# Mutating a minibinder against prephenate dehydratase

The target is prephenate dehydratase from Leifsonia xyli subsp. xyli.

Target sequence: MELHNTVEDAVAALDNPGEAVMACAAYPALHNVVFQNLGTLTIVDAFLMPTHSMISATRPGTDPDDIVTYAAHPAPQSLVPKSAQWTPSTSKSQAASDCAEGRTDACITTSAAAERYGLVTIEDHGPVDMPFTLHAAPSSRHN

Starting binder: NEVEIERVEIERYGDDYLRVTIEFSYGGRRYRLIVVLPADVDEEWIREMVPYFAERYARWLERQ

Co-folded model of the target and the binder:
Amino acid sequence: MELHNTVEDAVAALDNPGEAVMACAAYPALHNVVFQNLGTLTIVDAFLMPTHSMISATRPGTDPDDIVTYAAHPAPQSLVPKSAQWTPSTSKSQAASDCAEGRTDACITTSAAAERYGLVTIEDHGPVDMPFTLHAAPSSRHN
Amino acid sequence: NEVEIERVEIERYGDDYLRVTIEFSYGGRRYRLIVVLPADVDEEWIREMVPYFAERYARWLERQ
């Protein structure tokens, strides 16, 4: 069985009041998690967390006119130019590695990964703010 | 009171997610926080953010 119900499984694994689950709001079934656990869990905090900037990057010295292929994880695939060929990568770091090792001409990756692999920025798309929710047992001492 | 991180486990959870288990002490008690993240999140970022995630939970615990 595929483990597509990651937050649901984490919630089901909670067995004492000193445990909680924090979920990224991109989780598709977050609505169901909330309503299926009424009375046992509630959202007790919500916040934005900036991630590293998403960038388009290439090897130093690459002629922009020679860029045909982009390595990218499916999640930020929309940042790949429509005129380019998308080559799927398993992670943002793998996309940077694919570009650095010559498997593609460019990549969509994080600024941290690009720095690690010695890539240069084509375009900086900025940090991605990701919302998070904290799910914990309701307080019994509500005043 | 300070958050003391005692254990961090990062494991792939299917194709789409990472499961980060954070065990920490706060106020003389032990806690476990499970953070579910997209699979493409950089492990270096995760390690930087572990104390922040734990402190968000600890802050809520302090208000209880």

Every structure and binding outcome here comes from computation rather than experiment.

## 1. L33F+P38A+Y57R

This variant is predicted to engage the target about as strongly as the starting design, which remains the baseline. On the binder's third strand, F33 keeps target A20 and M22 but loses V21, and A38 gives up a glancing contact with C24. In the helix, R57 still lies against target A20 and L134, its hydrogen bond moving from the E19 backbone to G18. Binder R32 loses its backbone pairing, perhaps offset by new polar contacts elsewhere.

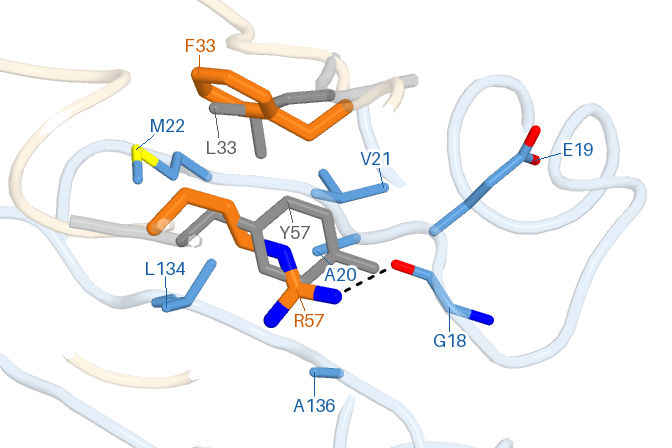
Y57R and L33F near target G18 to M22 and L134, with old side chains gray, new ones orange and target residues blue. Here and below, any dashes link polar atoms that lie close in one sampled model; the discussion ignores those that don't recur across predictions.

## 2. Y13V+I34L+D40E

These mutations leave predicted affinity essentially unchanged. V13, on the first strand, keeps target T6 but has no hydroxyl to bond with D9. L34 reaches target A10 and preserves the main-chain hydrogen bonds to A20 and M22, which need no particular side chain. Loop residue E40 touches target K92 without the former salt bridge.

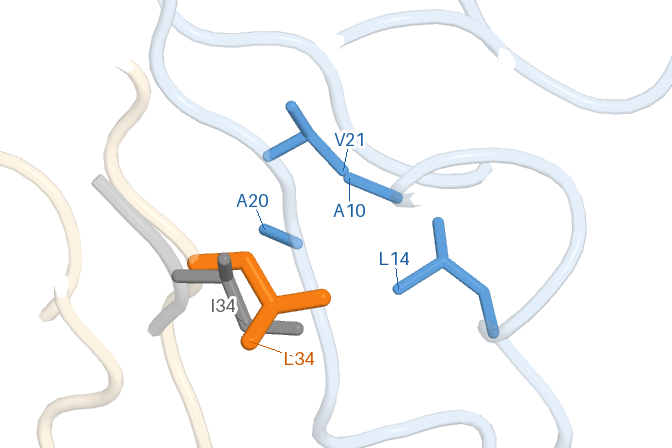
I34L with target A10, L14, A20 and V21.

## 3. E9D

E9D is a probable wash for binding. Neither acid at this first-strand position makes a lasting target contact, so shortening it presumably costs little.

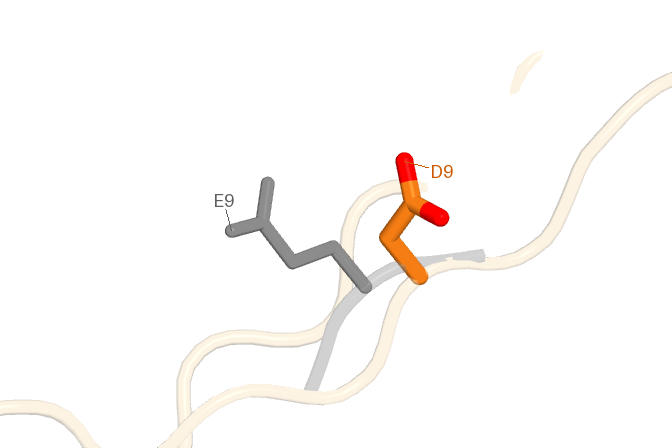
E9D, with no target residue close enough to draw.

## 4. Y17L+L33A+R63Y

The modelled complex is likely no tighter or looser than the baseline's. L17, on the second strand, retains target T6 but loses Y27, A33 only grazes A20 and M22, and Y63 drops a faint contact with V44. Salt bridges to target K92 and R116 also go. New contacts with target M130, H52 and G18 may compensate.

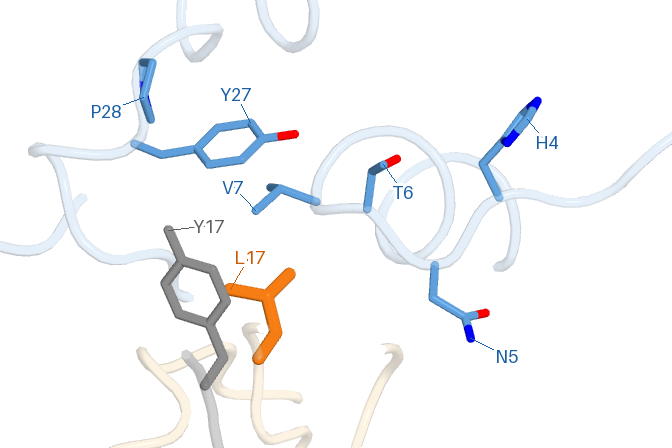
Y17L beside target T6, V7, Y27 and P28.

## 5. Y26F

The Y26F variant is expected to bind as well as the baseline. The lost hydroxyl belongs to a second-strand residue with no stable target contact. Binder Y13 trades its bond to target D9 for bonds to the T6 and A10 backbone, with no evident benefit.

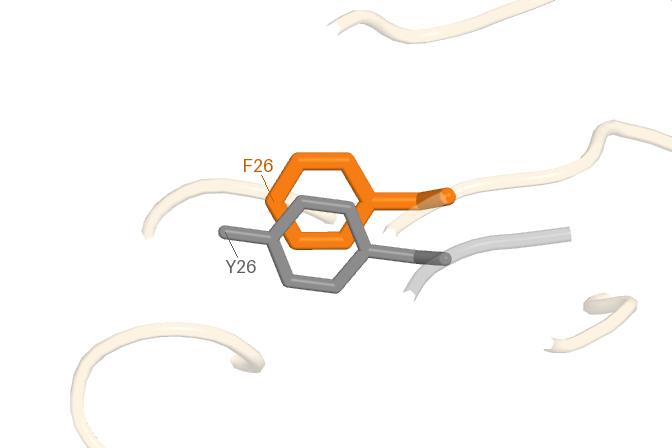
Y26F, with no target residue near enough to show.

## 6. D16A+R32E+R56D

Together these changes barely alter computed affinity. Loop residue A16 loses a marginal contact with target H4. More surprisingly, E32 and D56 replace salt bridges to target E19 and D45 with like-charge neighbors. Residue 32 keeps its backbone pairing and D56 touches target M22 and F47, so I suspect pairing and packing matter more here than charge.

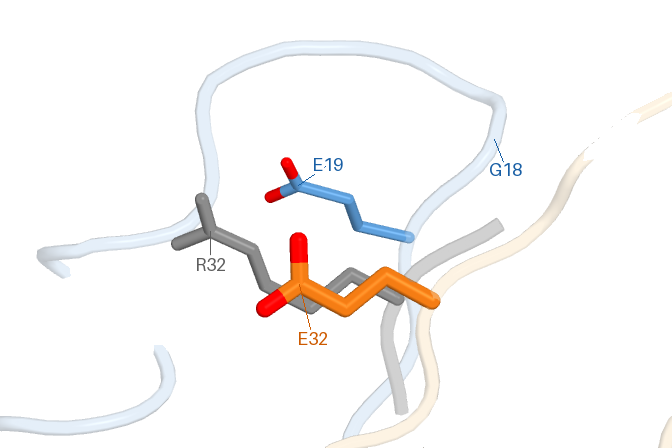
R32E next to target G18 and E19.

## 7. L37I+D40S+W60Y

The prediction is a probable draw. I37 preserves the third strand's hydrophobic contact with target F132, while S40 lets go of H73 and K92. Late in the helix, Y60 covers target V44 and A136 as tryptophan did and adds a hydrogen bond to the A137 backbone, without net gain for the variant.

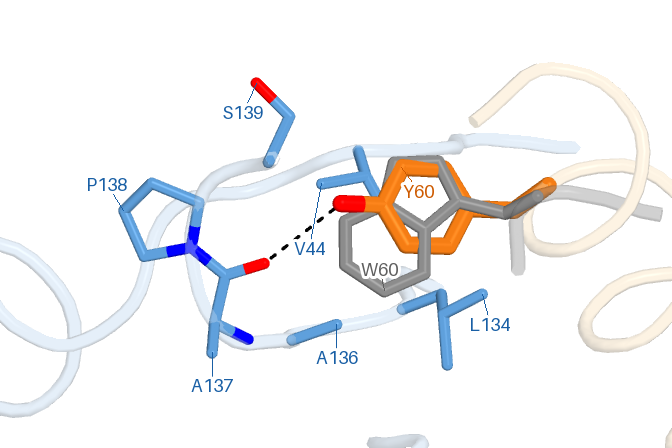
W60Y among target V44, L134 and A136 to S139.

## 8. W60F

With W60F alone, the complex is likely as tight as before. Phenylalanine still rests against target V44 and A136, suggesting that a smaller aromatic ring serves this nonpolar patch adequately.

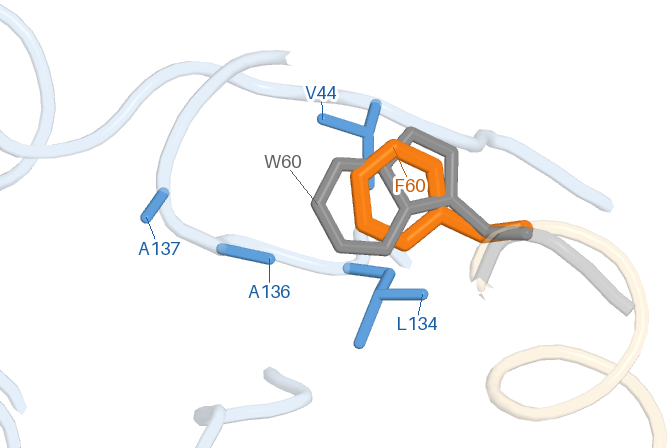
W60F with target V44, L134, A136 and A137.

## 9. R32F+D42Y+R56N

This variant should match the baseline in predicted strength. Each mutation removes a salt bridge, yet F32 keeps its backbone pairing, loop residue Y42 leans on target A112 and R116, and N56 stays against F47. Binder R63 takes over the bridge to target D45, possibly cushioning the loss.

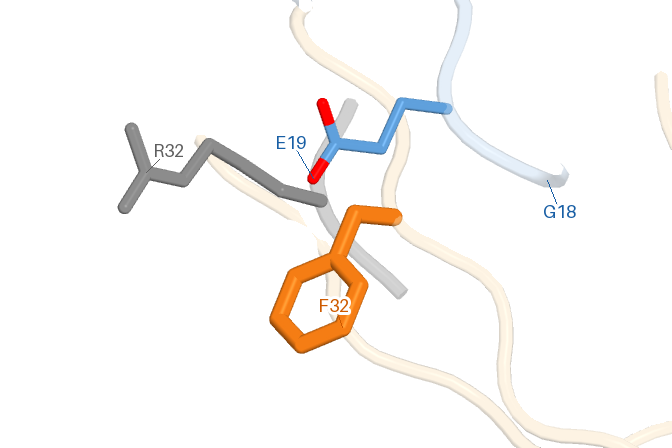
R32F beside target G18 and E19.

## 10. Y13W+E44Y+F53I

These substitutions make no clear difference to modelled affinity. W13 contacts target T6 and D9 without the hydrogen bond, and helix residue Y44 touches R116 in place of a salt bridge. Farther along the helix, I53 keeps target M22 and M49 but loses F47 and F132, so the ring appears dispensable.

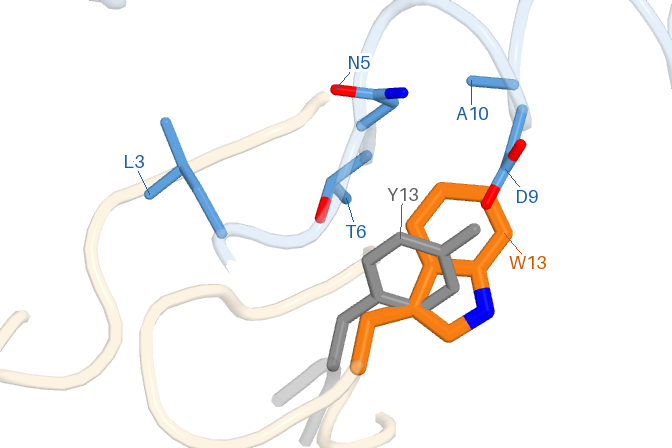
Y13W near target N5, T6, D9 and A10.

## 11. Y13K+D15K+F53M

This combination is a probable improvement in binding and becomes the baseline. K13 retains only target T6, loop residue K15 makes no persistent contact, and M53 touches target M22 and M49, just as isoleucine did. The contacts don't explain the gain. Flexible methionine may fit better, or added positive charge may suit this acidic target, but no variant separates these effects.

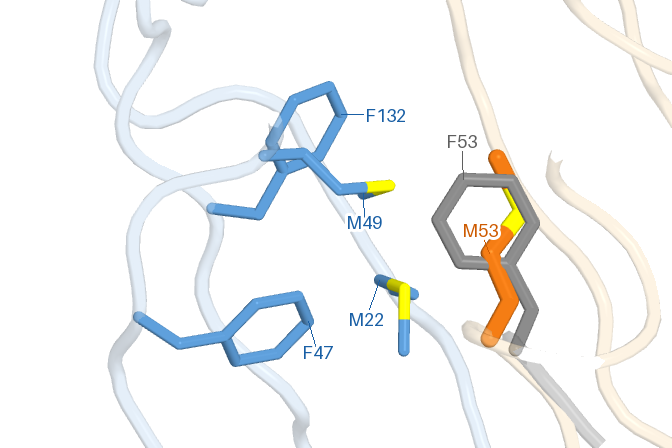
F53M with target M22, F47, M49 and F132.

## 12. E48D

The E48D complex is likely no different in strength, so the mutation is not kept. In this baseline the helix glutamate has no consistent partner, and the shorter aspartate only brushes target H52.

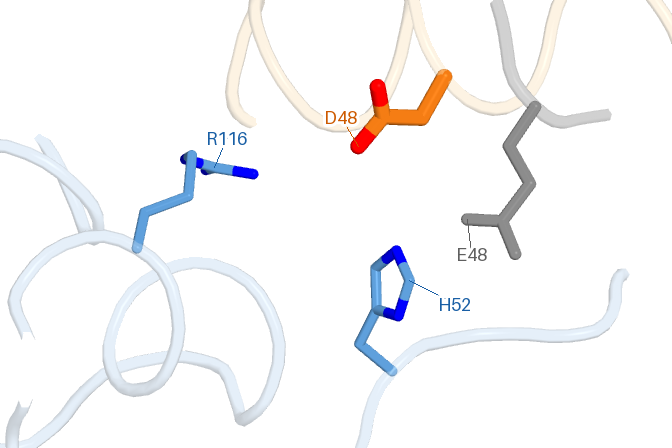
E48D near target H52 and R116.

## 13. Y17W+G27R+D42T

This variant is predicted to engage the target more strongly than the baseline and replaces it. The larger W17 ring keeps target T6 and Y27 and extends to P28. T42 exchanges the aspartate's hydrogen bonds to target S93 and T110 for packing and a backbone hydrogen bond with H52. Loop residue R27 has no regular partner, while binder P38 settles against target C24. Broader packing is a plausible cause, though the credit belongs to the set.

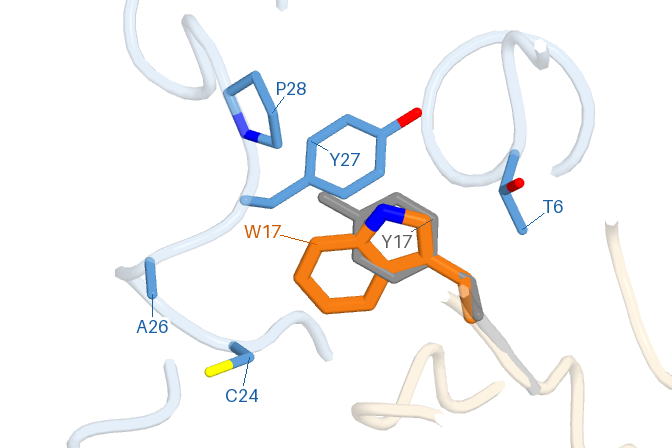
Y17W with target T6, C24, A26, Y27 and P28, the old binder superposed on the new pose.

## 14. V41L

V41L increases predicted affinity and is carried forward. In the loop before the helix, valine touches target H52, whereas leucine meets T51. This mutation stands alone, so the effect is its own. Its longer reach probably gives a better fit beside T42, which already contacts H52.

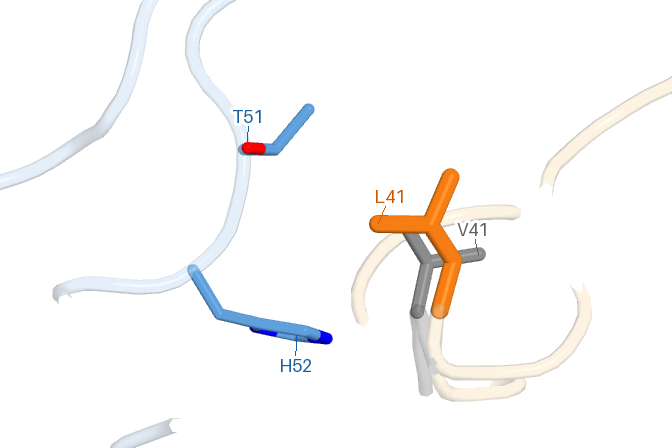
V41L beside target T51 and H52.

## 15. D40S+P51Q+W60F

These mutations are a probable impairment to binding, and the baseline stays. S40 loses the salt bridge to target K92 and only skims H52, T110 and A112. F60 retains target V44 and A136, and neither helix residue at 51 holds a target contact. D40S and W60F both appear in earlier neutral variants, so the bridge may matter more in the remodelled loop, or removing proline may alter the helix. The cause is unresolved.

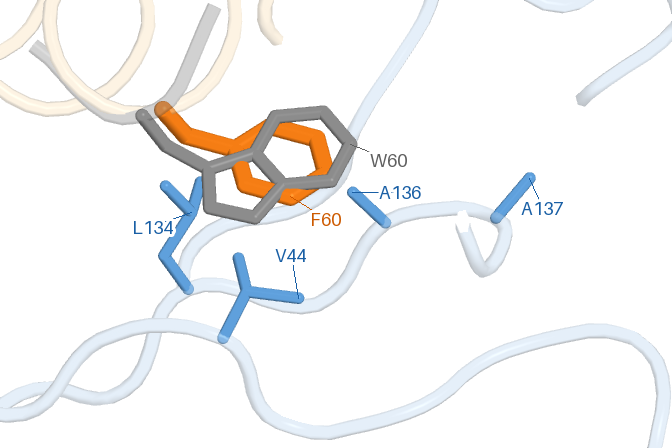
W60F against target V44, L134, A136 and A137.

## 16. V50A+Y52T+W60F

The complex is likely about as tight as the baseline's, and these changes are not kept. Helix position 50 stays clear of the target, while T52 loses target F47 and scarcely reaches M49. F60 again keeps its partners. A backbone hydrogen bond gained between binder V36 and target C24 may offset the lost aromatic packing.

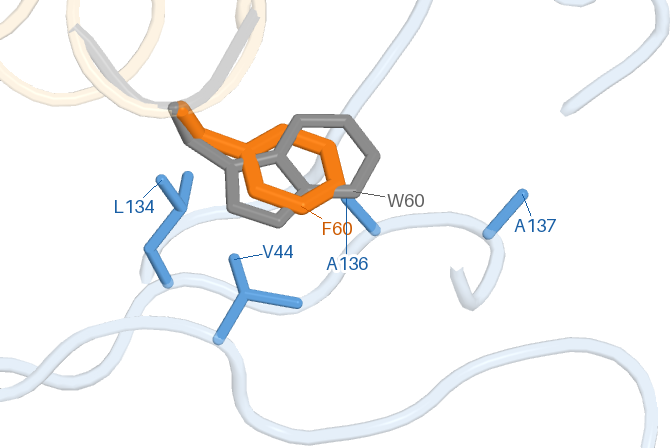
W60F alongside target V44, L134, A136 and A137.

## What the predictions favor

The best design carries Y13K+D15K+Y17W+G27R+V41L+D42T+F53M. It is predicted to bind far better than the start, with a confidently modelled interface.

Final binder: NEVEIERVEIERKGKDWLRVTIEFSYRGRRYRLIVVLPADLTEEWIREMVPYMAERYARWLERQ

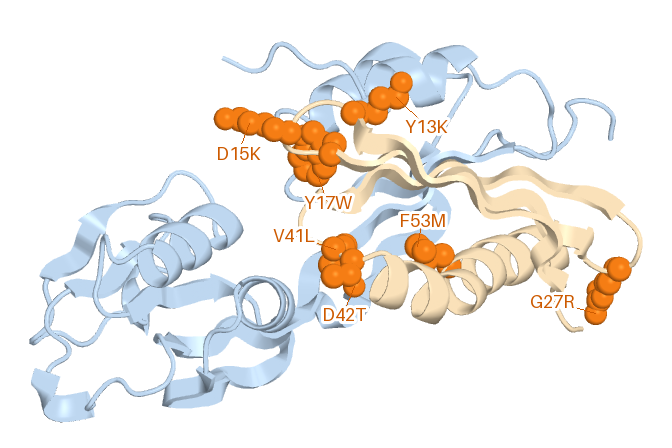
The final complex, with the target pale blue, the binder pale orange and side chains that differ from the start as orange spheres.

The predictions favor a binder strand, residues 32 to 36, paired backbone to backbone with target G18 to M22, with nonpolar side chains at 33 to 37. Beside it, helix residues W45, M49 and M53 cover target M22 and M49 to H52. An aromatic at 60, large or small, suits target V44 and A136.

The clearest single preference is leucine over valine at binder 41, against target T51. Tryptophan at 17 reaching target P28, threonine at 42 against H52 and methionine at 53 are also favored, but only as members of combinations.

Avoid relying on salt bridges from binder 32, 44 or 56, since variants lacking them hold their predicted affinity. Conservative changes at 9, 26 and 48 offer no computed gain. In the improved binder, avoid D40S+P51Q+W60F; keeping D40 opposite target K92 and proline at 51 is the cautious choice.